Substitutions in a nanobody against a bacterial YbaB/EbfC family nucleoid-associated protein

Target sequence: MIFDSLKQRGVQLGELKKMRDEALRIQRELAAEKIEIEEDDIKIVVSGDQKVQSLEIQGEAQSRLIEVLNKALKRSQEVAARKVQQMSGGLSGLLGK

Starting nanobody, numbered sequentially along the chain: QVQLQESGGGLVQAGGSLRLSCAASGGTSGIAVMAWFRQAPGKAREFAAGIGYDSGSTDYEDSVKGRFTISRDNAKNTMYLQMNSLKPEDTAVYYCAALKPVSPLLVALLGYDIYWGKGTQVTVSS

Nothing here was measured: every structure and every outcome is a computed prediction.

1. What do P104A and A108L, both in CDR3, do to the nanobody's binding? They leave predicted binding about the same. The model cannot place the nanobody confidently on the target before or after, so there are no contacts to compare. The starting design remains the parent, the best design so far.

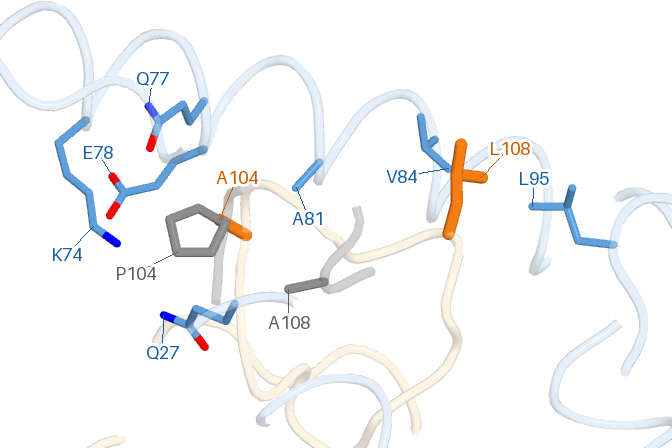
P104A and A108L near target Gln77, Glu78 and Ala81, with old side chains in gray, new ones in orange and target residues in blue. Here and below, any dashes link polar atoms that lie close in one sampled model; the description keeps to bonds found in a majority of the models.

2. In which direction do D59K in CDR2 and V107I in CDR3 shift affinity? Upward; predicted affinity rises. A defined pose appears, with binder Lys59 against target Leu95 and binder Ile107 against target Ile26. Both new side chains offer more hydrocarbon, which plausibly suits these nonpolar helical residues, though their shares cannot be separated here. This design becomes the parent.

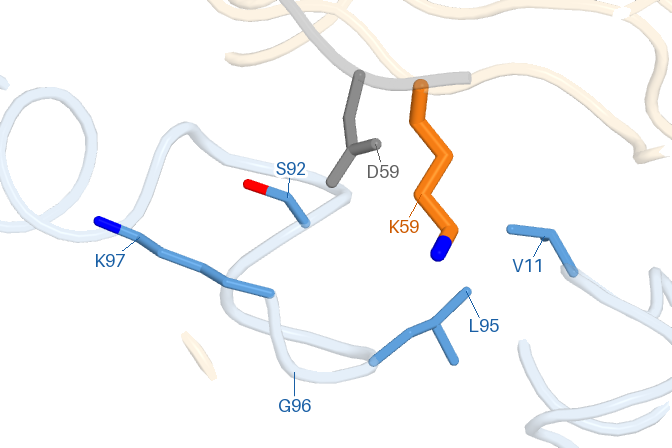
D59K with target Ser92, Leu95 and Lys97.

3. Is the design with L109N and Y112R in CDR3 a gain or a loss for binding? A large loss, by prediction. In the parent, binder Leu109 rests on target Val84 and binder Tyr112 on target Leu94. With an amide and a charge in their places, no reliable pose remains, probably because neither covers a hydrophobic partner well.

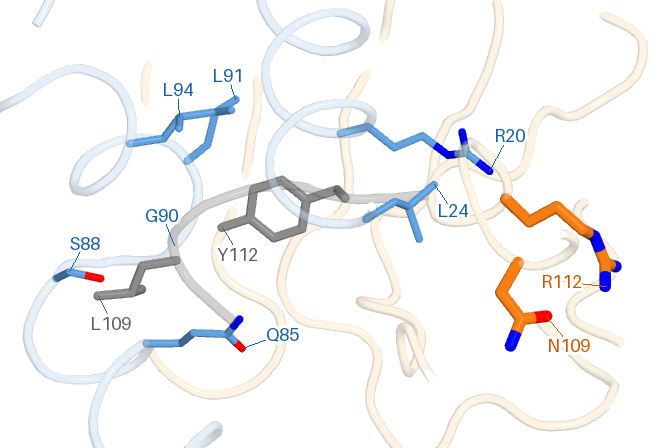
Y112R and L109N overlaid on the parent's pose, near target Arg20, Leu91 and Leu94.

4. Do L99A and L110G in CDR3 reduce binding? Yes, predicted binding falls sharply, and the placement becomes uncertain. Binder Leu99 has no consistent target contact in the parent, and Leu110 only grazes target Met19 and Leu94, so lost contacts explain little. Removing two bulky side chains may instead loosen the loop.

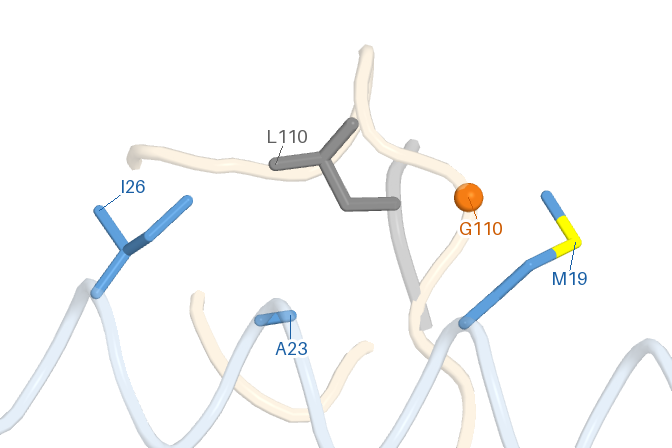
L110G with target Met19, Ala23 and Ile26.

5. Is the design with G52A and S55T in CDR2 a stronger binder than the parent? No, it is predicted to be far weaker. Both original residues lightly touch target Gly89, and the new design has no dependable pose. Each substitution adds just a methyl group, so space near this target loop may be tight, or CDR2 may need its glycine's backbone freedom.

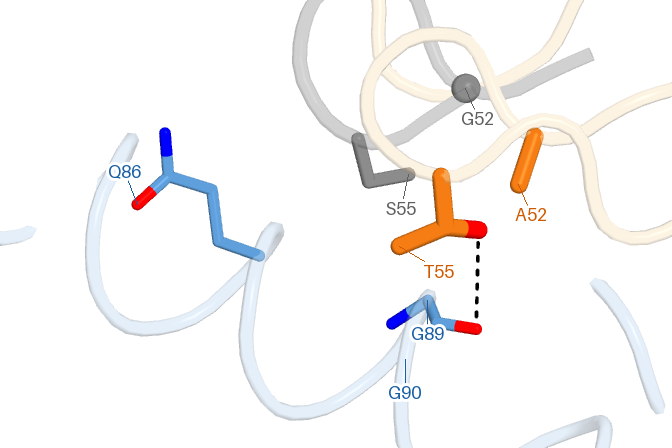
S55T and G52A with target Gln86, Gly89 and Gly90.

6. What do G52T in CDR2 and P101T in CDR3 do to binding? They severely impair it in the model, which no longer settles on a pose. The parent's Gly52 brushes target Gly89 and its Pro101 brushes target Gln85, contacts too slight to explain the drop. Glycine and proline both shape backbones, so altered loop geometry is a reasonable suspect.

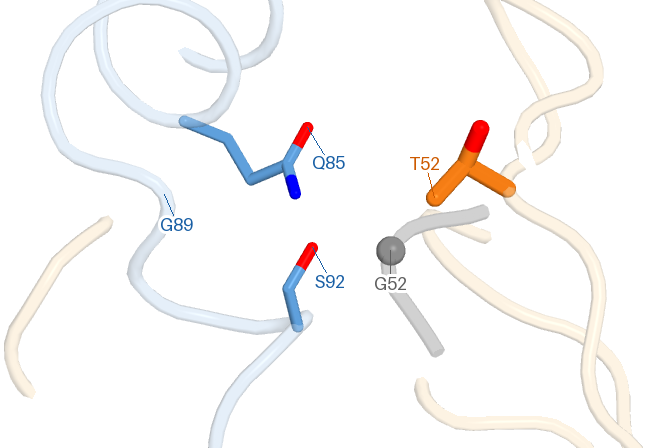
G52T with target Gln85, Gly89 and Ser92.

7. Which way does I107V alone move affinity? Downward; predicted affinity drops steeply. Binder Ile107 lies against target Ile26, and restoring valine, one carbon smaller, leaves no convincing pose. This isolates part of design 2: Lys59 is not enough by itself, and the parent depends on isoleucine, presumably for its extra nonpolar reach.

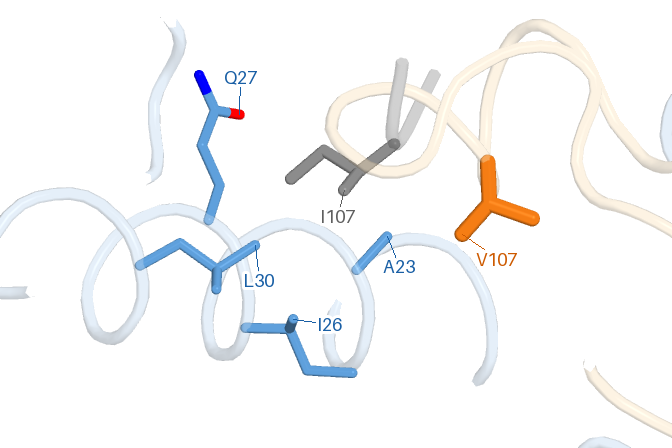
I107V with target Ala23, Ile26 and Leu30.

8. Would you call D54F and S57G in CDR2, with I114L in CDR3, a gain or a loss? Seemingly a heavy loss, as the predicted pose dissolves. In the parent, binder Asp54 skims target Arg82 and Gln86, binder Ser57 has no regular partner, and binder Ile114 sits on target Leu16. Added bulk, added flexibility or altered branching could each be responsible.

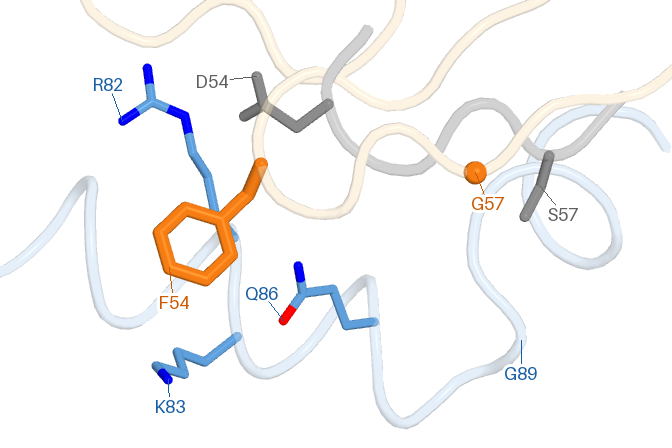
D54F and S57G with target Arg82, Gln86 and Gly89.

9. Do P104S, G111L and D113W, all in CDR3, reduce binding? Yes, greatly, according to the model, which finds no secure placement. The parent's Pro104 leans on target Gln77 and Glu78, its Gly111 just reaches target Met19, Arg20 and Ala23, and its Asp113 forms a salt bridge with that arginine. Tryptophan cannot supply the charge pair and leucine may crowd the helix, but no single culprit is established.

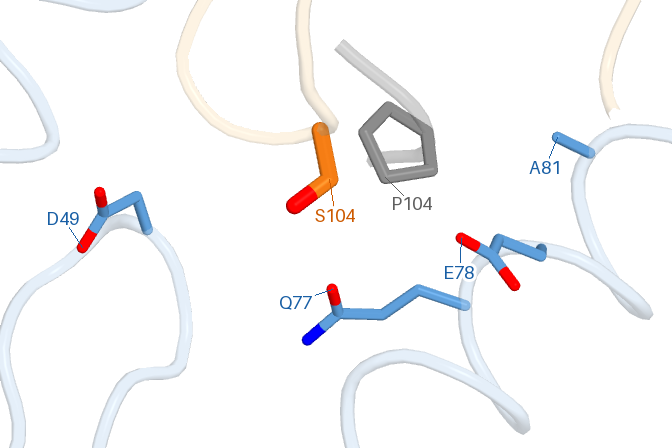
P104S overlaid on the parent's pose, near target Asp49, Gln77 and Glu78.

10. Do I107L and A108G in CDR3 make a stronger binder than the parent? No, a weaker one is predicted, although a pose survives. Binder Leu107 does not keep isoleucine's contact with target Ile26, and position 108 has no lasting contact either way. Elsewhere, binder Val102 leaves target Ala23 while binder Val33 gains target Leu94. Shape may matter as much as hydrophobicity at 107, though the glycine could also contribute.

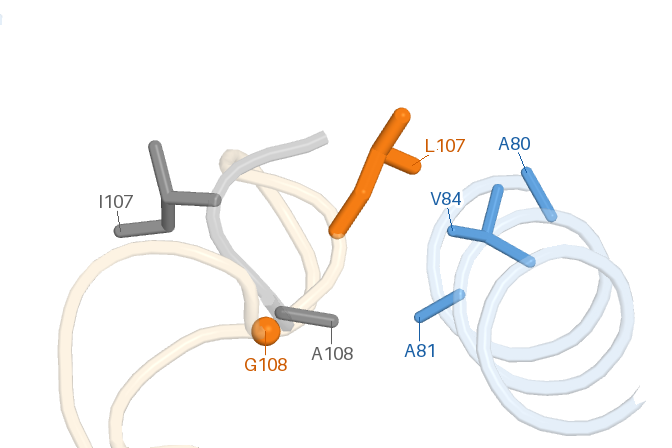
I107L and A108G, with the parent overlaid on the new pose, near target Ala80, Ala81 and Val84.

11. What happens to binding with S55Y in CDR2 and A108E in CDR3? It is badly impaired in the prediction, with no trustworthy pose left. Binder Ser55 only glances off target Gly89, and Ala108 has no stable partner, so the contacts do not account for this. The ring may be too large, or the charge poorly placed beside the loop's hydrophobic residues.

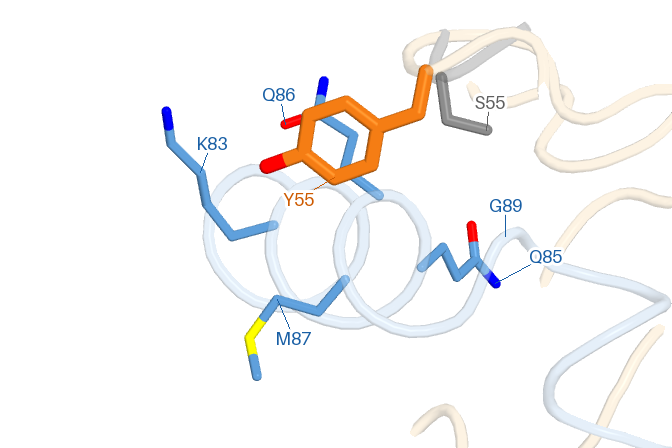
S55Y overlaid on the parent's pose, near target Gln85, Gln86 and Gly89.

12. Where does L110E in CDR3 take affinity? Upward; predicted affinity rises substantially. Leucine scarcely meets target Met19 and Leu94, whereas glutamate lies against target Gly90 and Ser92 and hydrogen-bonds to the Ser92 side chain and the backbone of Ser92 and Gly93. A carboxylate suits the free backbone NH groups typical of a helix's start, which likely explains the gain. The pose also shifts: binder Phe47 meets target Leu94 and binder Leu106 meets target Ile26 and Gln27. Binder Leu109 leaves target Val84, and binder Ile107 moves from target Ile26 to Ala81, Val84 and Gln85. This design becomes the parent.

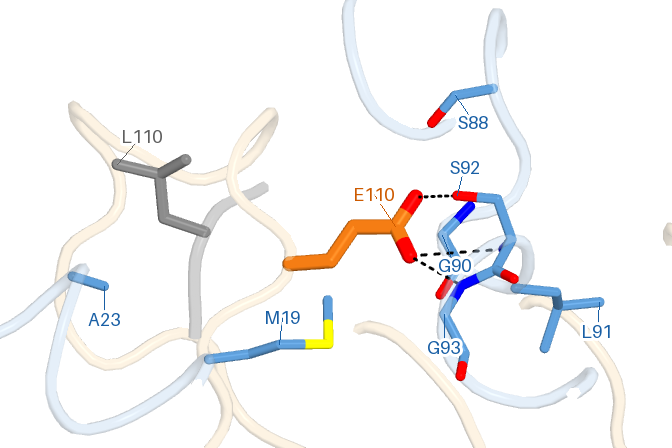
L110E with target Gly90, Ser92 and Gly93.

13. Are V102I and I107Y in CDR3 a gain or a loss? A large predicted loss. Binder Ile102 keeps valine's partners, target Ala23 and Leu24, and binder Tyr107 keeps target Ala81 and Val84 but drops Gln85. The pose moves, bringing binder Leu109 onto target Ile26 but separating binder Phe47, Lys59 and Leu106 from target Leu94, Leu91 and Ile26, respectively. The added bulk seems to displace the wider interface.

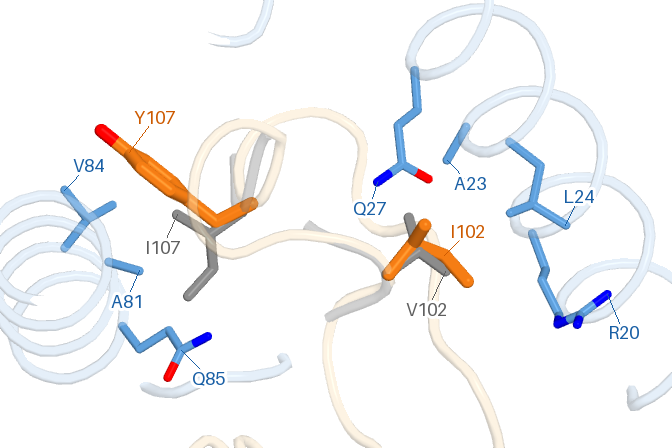
V102I and I107Y with target Ala23, Leu24, Ala81 and Val84.

14. Do D54E in CDR2 and G111F in CDR3 reduce binding? Yes, modelled binding drops drastically and the pose is unresolved. The parent's Asp54 lightly contacts target Arg82, Gln85 and Gln86, while its Gly111 sits close to target Met19, Arg20 and Ala23. As with leucine in design 9, there may be no room for a large side chain at 111, though neither substitution is tested alone.

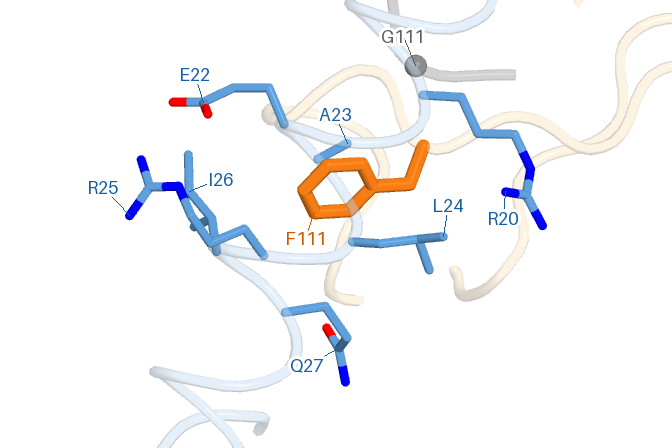
G111F overlaid on the parent's pose, near target Arg20, Ala23 and Leu24.

15. Is the design with S57D in CDR2 and I107L and E110L in CDR3 stronger than the parent? No, it is expected to be much weaker and lacks a clear pose. Leucine cannot make binder Glu110's hydrogen bonds to target Ser92 and Gly93, so this reversal undoes design 12. The other substitutions may add to the damage, reshaping the residue on target Ala81, Val84 and Gln85 and putting a charge where serine brushes target Gly89 and Leu91.

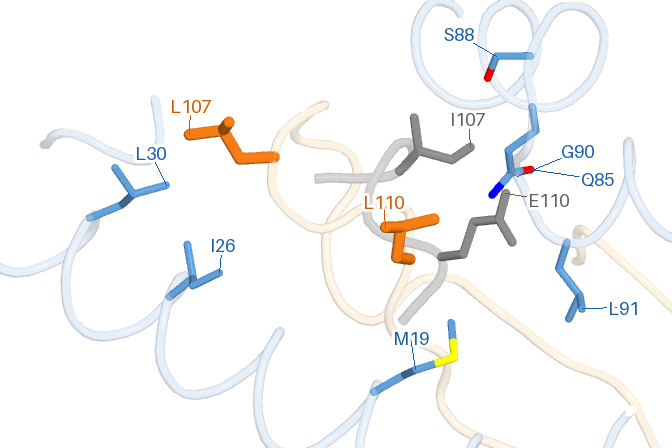
E110L and I107L with target Met19, Ile26, Gln85 and Gly90.

16. What do V102W and L106W in CDR3 do to binding? They strongly impair predicted binding. Binder Val102 fits against target Ala23 and Leu24, and binder Leu106 against target Ile26 and Gln27, all on one helix. With two tryptophans the model cannot seat the nanobody, which suggests that at least one ring is too big.

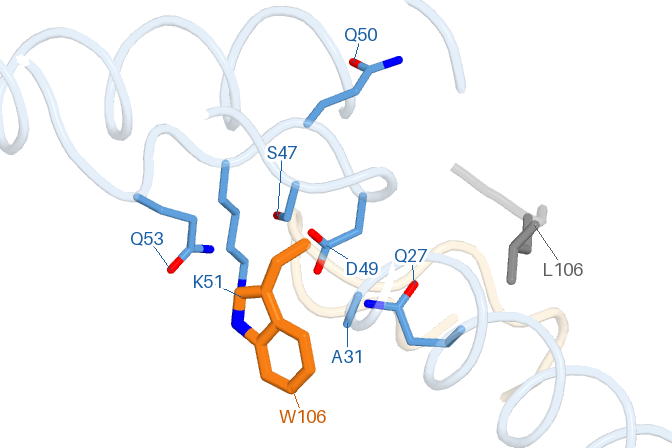
L106W overlaid on the parent's pose, near target Gln27, Asp49 and Gln50.

17. In which direction do V33E in CDR1 and I114R in CDR3 push affinity? Downward; computed affinity falls a long way. Valine contacts target Gly90 and Leu91, while glutamate contacts target Met1, Ile2 and Leu91 and hydrogen-bonds to the backbone of the last two. Arginine only skims target Leu13 and Leu16, where isoleucine presses on Leu16. In the shifted pose, binder Ser29 and Tyr112 hydrogen-bond to target Glu78 and Gln85, and binder Glu110 reaches target Met19. However, framework Phe37 and Arg45 leave target Leu13, and binder Ala32 leaves target Gln85. The new bonds apparently cannot repay the lost packing.

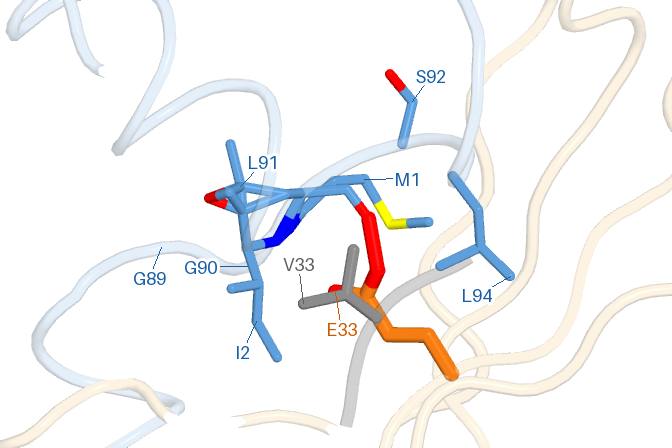
V33E with target Met1, Ile2, Gly90 and Leu91.

18. Would you judge D54V and S57T in CDR2, with P104F in CDR3, a gain or a loss? Seemingly a gain; predicted binding improves. Binder Val54 packs against target Gln85 and Gln86, and binder Thr57 against target Leu91, where the old residues make only glancing contact. Binder Phe104 keeps proline's partners, target Gln77 and Glu78, and adds Ala81. Binder Ala32 gives up target Gln85, and binder Leu105 gives up target Gln50 and Gln77. Better nonpolar coverage probably outweighs those losses, but the credit is shared, and all three substitutions are kept.

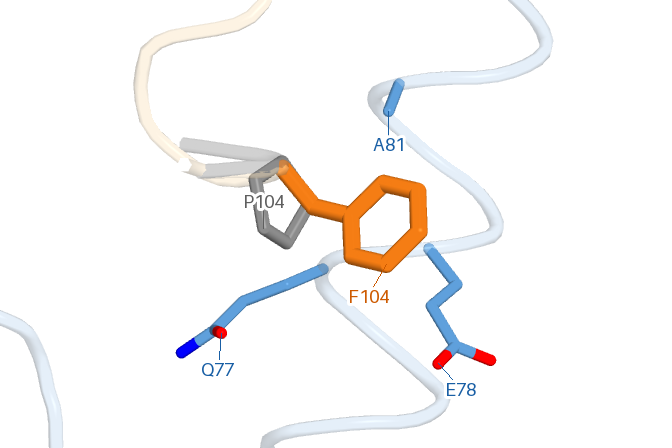
P104F with target Gln77, Glu78 and Ala81.

Design 18 is the best overall. It carries D54V, S57T, D59K, P104F, V107I and L110E, has a confidently modelled interface, and is predicted to bind far better than the start.

Its sequence: QVQLQESGGGLVQAGGSLRLSCAASGGTSGIAVMAWFRQAPGKAREFAAGIGYVSGTTKYEDSVKGRFTISRDNAKNTMYLQMNSLKPEDTAVYYCAALKPVSFLLIALEGYDIYWGKGTQVTVSS

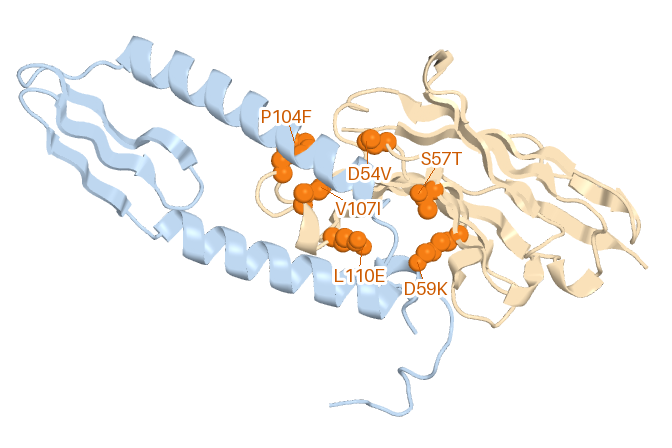
The final complex, with the target in pale blue, the nanobody in pale orange and side chains that differ from the start as orange spheres.

What, then, does this target want from a binder? The predictions favor a largely hydrophobic CDR3 fitted against its helices. Binder Val102, Leu106 and Leu109 cover the stretch from target Ala23 to Leu30, Ile107 covers target Ala81, Val84 and Gln85, and Phe104 lies over target Gln77, Glu78 and Ala81. Target Leu16 takes the aliphatic Leu99 and Ile114 of the binder, while target Leu13 rests on framework Phe37, Arg45 and Trp116. Compact, branched residues at binder positions 33, 54 and 57, together with Phe47 and Lys59, cover the target from Gln85 to Leu95.

They also favor a few well-placed polar groups, above all binder Glu110 at target Ser92 and Gly93. Binder Asp113 pairs with target Arg20, Ser103 hydrogen-bonds to target Gln27, and Tyr112 to the backbone of target Gly90.

The clearest things to avoid are leucine at binder position 110 and valine at 107, the latter tested in the earlier pose. On weaker evidence, since these substitutions come in groups, the predictions disfavor replacing Gly52 or Gly111, enlarging residues 55, 102 or 106, substituting leucine or tyrosine for Ile107, and putting charges at 33 or 114.